The site posed a problem of mixed chemistry: nonpolar side chains lay among acidic and basic ones, across helices and their adjoining loops, so a binder had to cover greasy surface while accommodating the polar groups beside it. The target was an XRE family transcriptional regulator from Bacillales, and the binder was a 126-residue nanobody. All structures, and all gains or losses in binding, were computed rather than measured.

Target sequence: MIRSNLKAIADEAGISISRLSAEINHGKETVRKMYNDDMERYPRELLDKLCKHFNCEPGDLIKFEKDE

Starting nanobody: EVQLVESGGGVVQPGGSLRLSCAASGFTLSSYTMYWYRQAAGIERELIASILIDGTAFYVDSVKGRFTISRDNSENTMYLQMNSLRAEDTGLYYCARFRNLSGSGERGPGEGLFYWGQGTLVTVSS

In silico complex, binder last:
Amino acid sequence: MIRSNLKAIADEAGISISRLSAEINHGKETVRKMYNDDMERYPRELLDKLCKHFNCEPGDLIKFEKDE
Amino acid sequence: EVQLVESGGGVVQPGGSLRLSCAASGFTLSSYTMYWYRQAAGIERELIASILIDGTAFYVDSVKGRFTISRDNSENTMYLQMNSLRAEDTGLYYCARFRNLSGSGERGPGEGLFYWGQGTLVTVSS
């Protein structure tokens, strides 16, 4: 299953959903959905902003995890 | 290659002021979002302020109105002006920049998300 890795990155950095939303200038509800791994579709614009912000690639933000 | 060196810490009384410096080398400071963290004894590092590439600054509520983050791009240095210091502000202060998380090998085994400096100690006591 594809999982969002945003929570792990944001928690390690100590950045709240509200702070991250403001820093990347993207809607808080959308950021919250990705943070909570509750996002069915990943918008290109959101991934672009997060990659720029975290100095990373999309594969750092979303991971394929094999089920148990 | 990437180095961050904090300085300017010291011992001050409550209500006093300090100005911390973060000298960067190996990269252009204004090309990255930069952060200030602090760590009191026995607790995790706490994010306190950030400055975006465009110069917009963000602060946690506990320091808002008392601390000001700024930078001098000609000196490749970031600053944290700390006013109205309180005992709760005591701790080790670090500046930080995100590592490149993929592809380059910048984030090796056991390395976290950030490049860190060694920290500068701020002690607020009467």

Numbering ran sequentially along each chain, not by an antibody scheme, and residues are the binder's unless marked as the target's. Each candidate was built from and compared with the baseline, the best design up to that point.

With S50T/L113V, the binder was predicted to grip the target more tightly than the starting design did. In CDR2, T50 kept the serine's hydrogen bond to target E23, packed against that residue and added a bond to target R19. In CDR3, the shorter V113 gave up target I9 but held on to target E12 and A13, while L101 picked up the vacated contact. Neither swap was tested alone, and both entered the baseline.

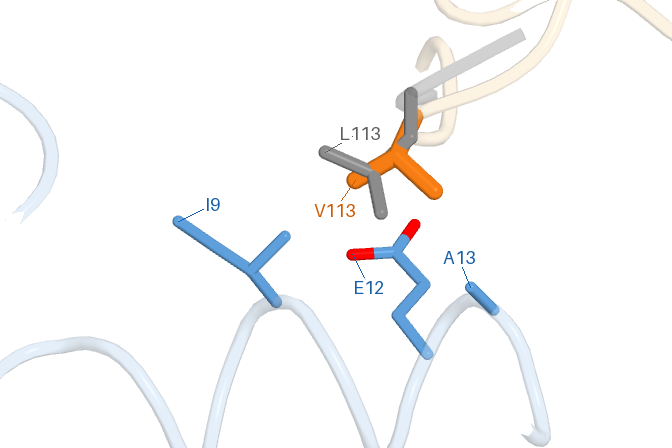
L113V beside target I9, E12 and A13, with the old side chain in gray, the new one in orange and target residues in blue. In every panel, a dashed line is a polar contact in that particular model; some don't hold up in repeat predictions, and the text doesn't count them.

For F98M/S102G/V113A, predicted affinity fell. The ring of F98 in CDR3 had spanned target A13, I15 and F54, whereas methionine reached only the last. G102 lost the hydrogen bond to target D60, A113 kept only packing on target E12, and the backbone bond between L101 and target N55 disappeared. Any of these losses could have contributed, and the swaps were dropped.

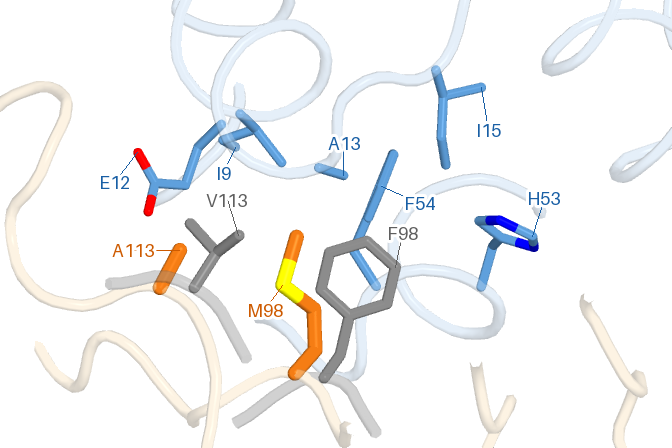
F98M and V113A with target I9, E12, A13, I15, H53 and F54.

Relative to the baseline, T33V/L101W/F114L strengthened the modelled association. In CDR1, V33 packed on target H53, which threonine had only grazed. The broad indole of W101 kept the contacts with target I9, N55 and C56 and extended to target D60, while L114, also in CDR3, still rested on target A13. The F98 backbone gained a hydrogen bond to target N55. Fuller packing plausibly helped, and all three swaps were carried forward.

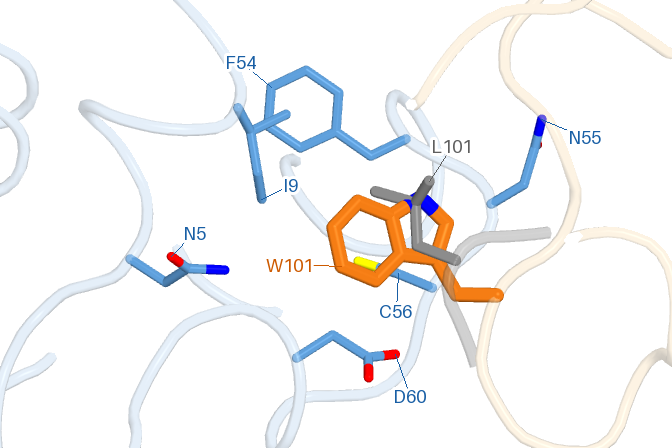
L101W with target I9, N55, C56 and D60.

L52K/R99S brought a computed loss of affinity and was not kept. In CDR2, K52 still packed on target E23 but bonded to its backbone, forming no salt bridge. Position 99 in CDR3 was marginal to the interface before and after. The cost may have been indirect, since both F98 and W101 lost their backbone bonds to target N55.

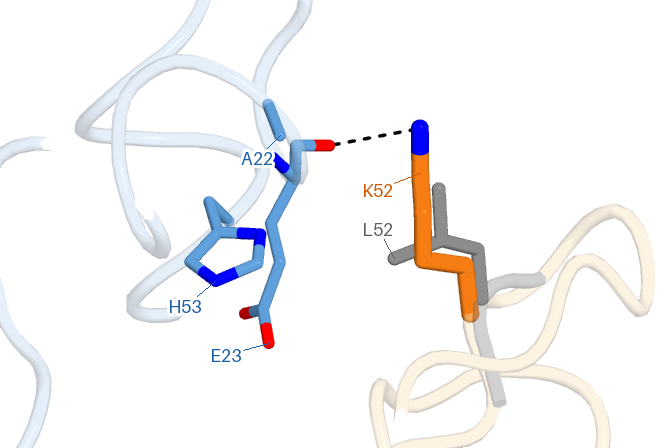
L52K with target A22, E23 and H53.

Between the baseline and F98Y/G108K, neither was predicted to be the better binder. Y98 kept the ring contacts with target A13 and F54 and exchanged target I15 for target H53, apparently an even trade. Position 108 in CDR3 made no lasting contact as glycine or lysine. The baseline stood.

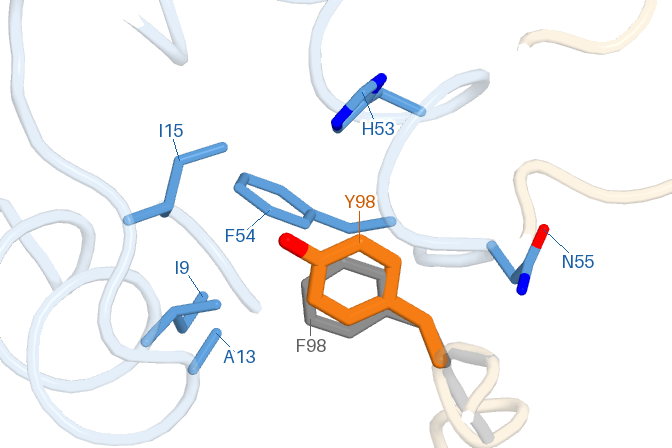
F98Y with target A13, I15, H53, F54 and N55.

After Y32L/T50S/W101G, the binder was expected to hold the target about as tightly as before. L32 in CDR1 packed on target N55 as tyrosine had, and S50 kept its hydrogen bonds while losing packing on target E23. G101 shed all the indole's contacts yet preserved the backbone bond to target N55, to which N100 now also bonded. This suggested that the backbone at 101 mattered more than the side chain. The swaps were not adopted.

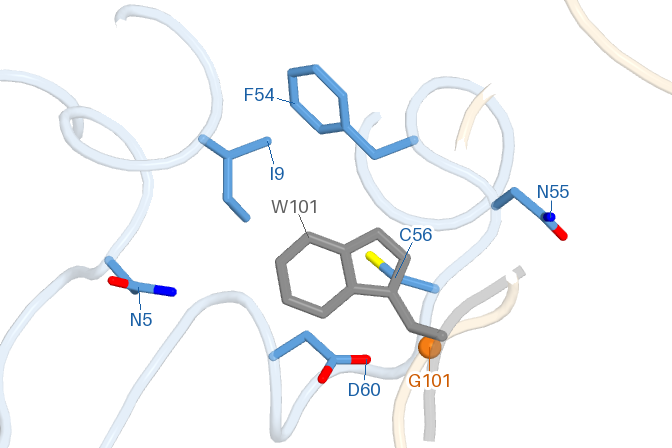
W101G with target I9, N55, C56 and D60.

Computed affinity for L52A/F98T/R99G dropped steeply. A52 no longer reached target E23, and T98 retained only target F54, losing target A13 and I15. G99 remained peripheral, but the backbone bonds from 98 and 101 to target N55 both vanished. The smaller side chains probably left the interface underfilled, and the candidate was discarded.

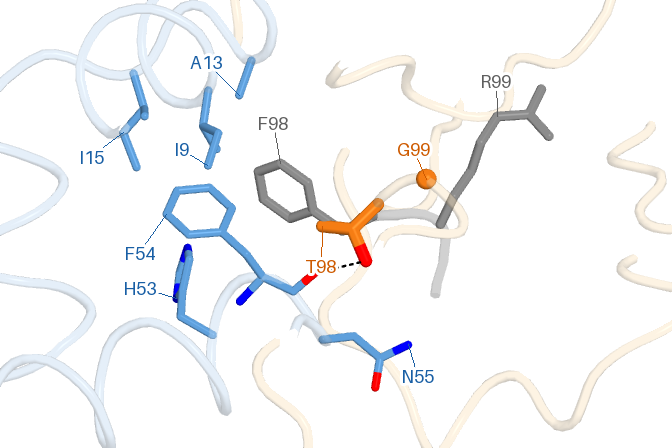
F98T and R99G with target A13, I15, F54 and N55.

L52E/W101P greatly weakened the predicted association and was set aside. E52 placed a carboxylate close to that of target E23. P101 packed along target N55, C56 and E57, but proline has no amide hydrogen to donate, and the backbone bond to target N55 was gone. Charge repulsion and the missing bond were both plausible causes.

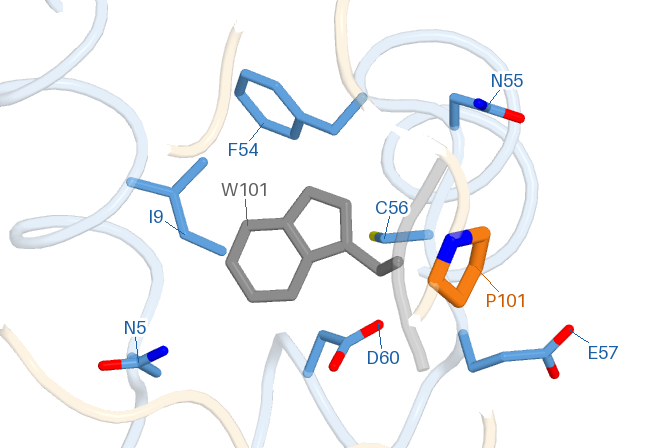
W101P with target I9, N55, C56, E57 and D60.

As a result of F98L/N100I/V113F, much of the modelled affinity was lost. L98 touched only target F54, and I100 in CDR3 merely brushed target N55, as asparagine had. The bulky F113 gained target A8 and I9, but W101 lost its hold on target N55 and C56, and Y35 in CDR1 lost its hydrogen bond to target H53. The new packing apparently could not offset these losses, and the baseline was retained.

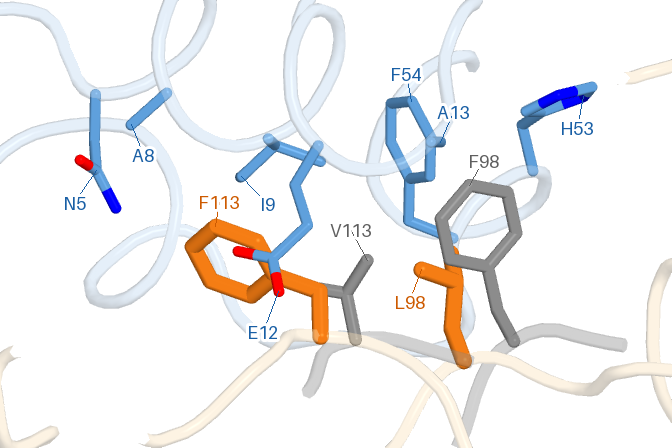
F98L and V113F with target A8, I9, E12, A13 and F54.

Of the baseline and I53T/A57T/F98Y, the better predicted binder was the candidate, which became the new baseline. Y98 again traded target I15 for target H53, while Y35 gained packing on target E23 and N100 on target N55. Positions 53 and 57 in CDR2 made no stable contact before or after. Because F98Y had given no gain alongside G108K, the threonines may have helped indirectly, though the contacts did not show how.

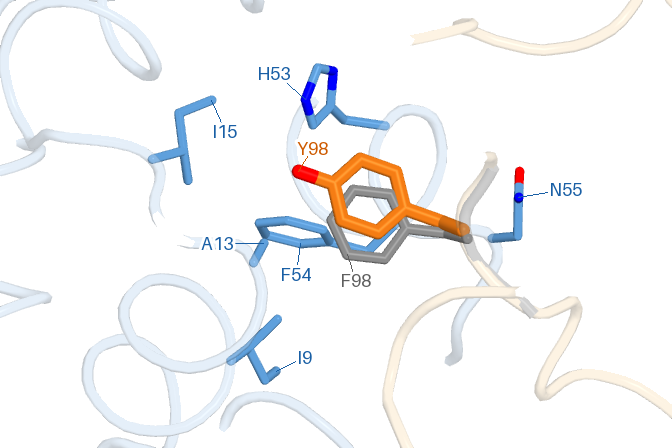
F98Y among target A13, I15, H53, F54 and N55.

Once F58R/Y59R/E111K was introduced, the predicted grip became far looser. In CDR2, F58 had lain across target R19, A22 and E23, which R58 scarcely touched. Position 59 stayed at the fringe of target R19, and 111 in CDR3 stayed out of steady contact. Lost aromatic packing was a likely cause, perhaps compounded by positive charge near target R19. None of the swaps was kept.

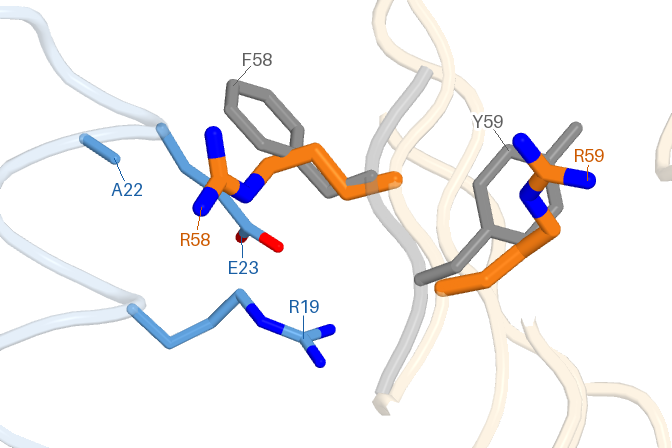
F58R and Y59R with target R19, A22 and E23.

For Y98M/E111N, predicted affinity fell sharply, leaving the baseline in place. Methionine once more kept only target F54, giving up target A13, H53 and N55, and Y35 lost both its bond and its packing with target E23. Since 111 had no lasting contact in either form, the missing ring was the likelier explanation.

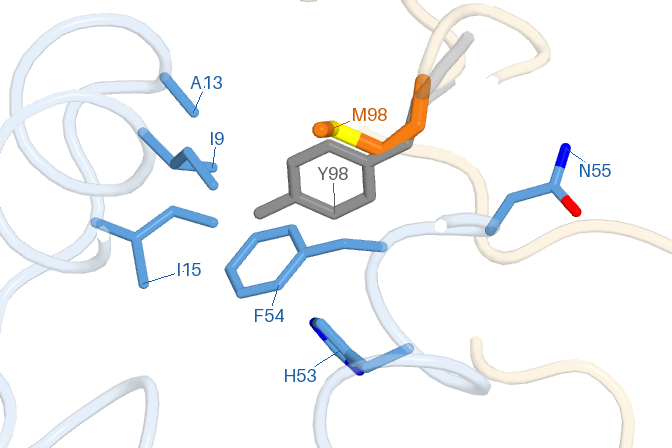
Y98M with target A13, H53, F54 and N55.

Compared with the baseline, L52Q/Y98F/R107Y severely weakened the computed association. Q52 replaced leucine's packing on target E23 with a bond to its backbone. F98 lost target H53, the packing recently gained by Y35 and N100 disappeared, and 107 in CDR3 had no steady contact either way. Thinner packing around target E23 may have contributed, although these modest changes did not fully explain so large a decline. The candidate was dropped.

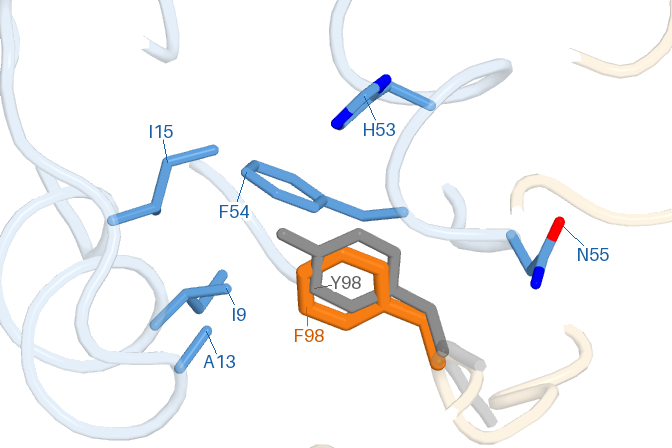
Y98F with target A13, H53, F54 and N55.

Y98I/V113H cost a large share of the predicted affinity and was not carried forward. H113 added a hydrogen bond to target E12 but lost the packing on target I9 and A13 that valine made in this baseline. The branched I98 reached only target F54, and Y35 again let go of target E23. A new polar contact seemed a poor substitute for the lost nonpolar cover.

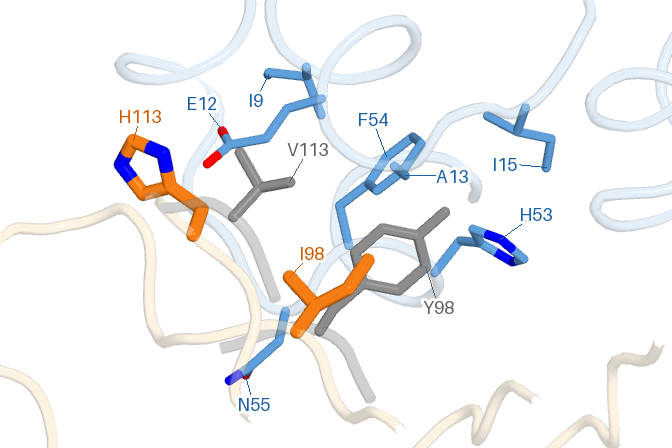
Y98I and V113H with target I9, E12, A13, H53 and F54.

Set against Y98R/R107K/E111M, the baseline was by far the better predicted binder and was kept. The candidate could not be placed reliably on the target, so its contacts were unknown. Of the replaced residues only Y98 had made steady contact, and a flexible cation would probably suit the largely nonpolar patch around target A13 and F54 poorly.

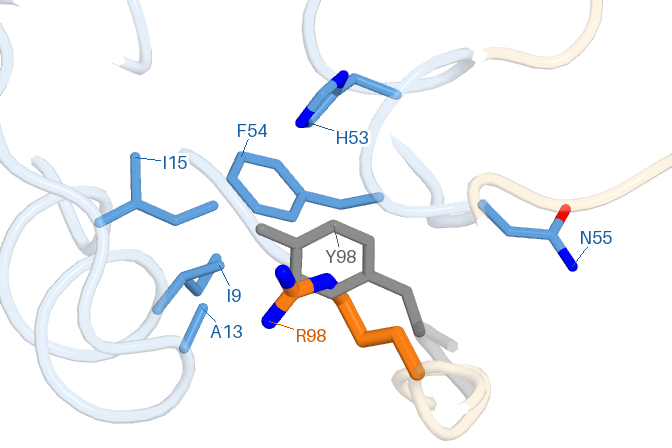
Y98R with target A13, I15, H53, F54 and N55.

With Y59M/Y98G, the binder was expected to hold the target much more loosely, and the baseline stood. No dependable binding arrangement emerged. Y59 had only skimmed target R19, so removing the ring that bridged target A13, H53 and F54 was the more probable cause.

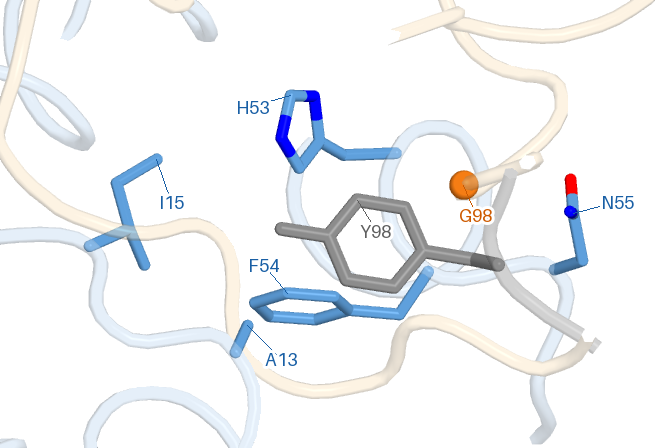
Y98G laid onto the baseline's pose, with target A13, I15, H53, F54 and N55.

Modelled affinity for L52D/F58T/W101K fell far below that of the baseline, again without a trustworthy pose. Judging from the old contacts alone, D52 would have brought negative charge toward target E23, and T58 would have uncovered target R19 and A22. Any attraction between K101 and target D60 was insufficient to compensate, and the swaps were discarded.

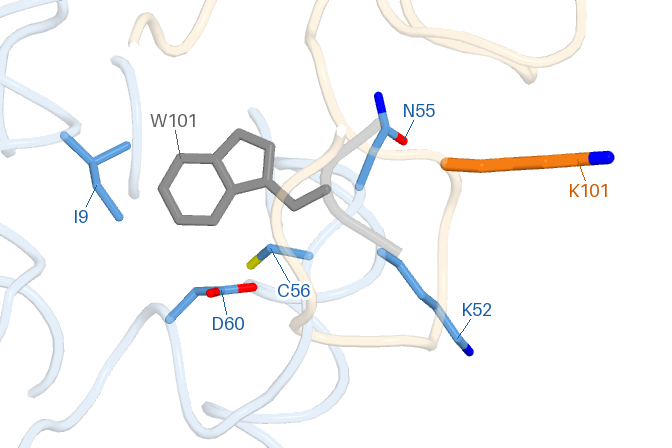
W101K laid onto the baseline's pose, with target I9, K52, N55, C56 and D60.

The best design overall was therefore the baseline established by I53T/A57T/F98Y, which differed from the start by T33V/S50T/I53T/A57T/F98Y/L101W/L113V/F114L. It was predicted to bind far better than the starting nanobody, and its interface was modelled with confidence.

Final sequence: EVQLVESGGGVVQPGGSLRLSCAASGFTLSSYVMYWYRQAAGIERELIATILTDGTTFYVDSVKGRFTISRDNSENTMYLQMNSLRAEDTGLYYCARYRNWSGSGERGPGEGVLYWGQGTLVTVSS

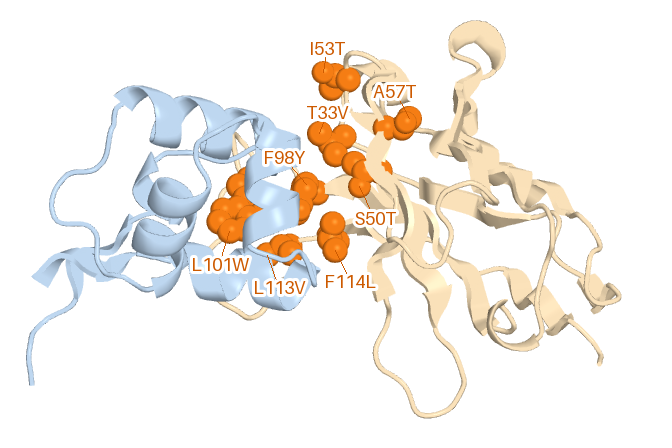
The whole final complex, with the target in pale blue, the binder in pale orange and side chains that differ from the start as orange spheres.

The predictions favored an aromatic ring at binder position 98, with tyrosine in the best design bridging target A13, H53 and F54. Every candidate lacking such a ring fared worse, although each carried other swaps too. They also favored a backbone at 101 able to bond to target N55; tryptophan added packing there, but glycine was tolerated in one combination. Around target R19, A22 and E23, the preferred set was a small hydroxyl side chain at 50, leucine at 52 and phenylalanine at 58. Valines at 33 and 113 and leucine at 114 supplied aliphatic packing, while Y35 and the framework residues Y37 and L47 made contacts whose importance was never tested. The predictions argued against a nonaromatic residue at 98, proline at 101, loss of the ring at 58, and small, polar or charged replacements at 52, particularly an acid facing target E23.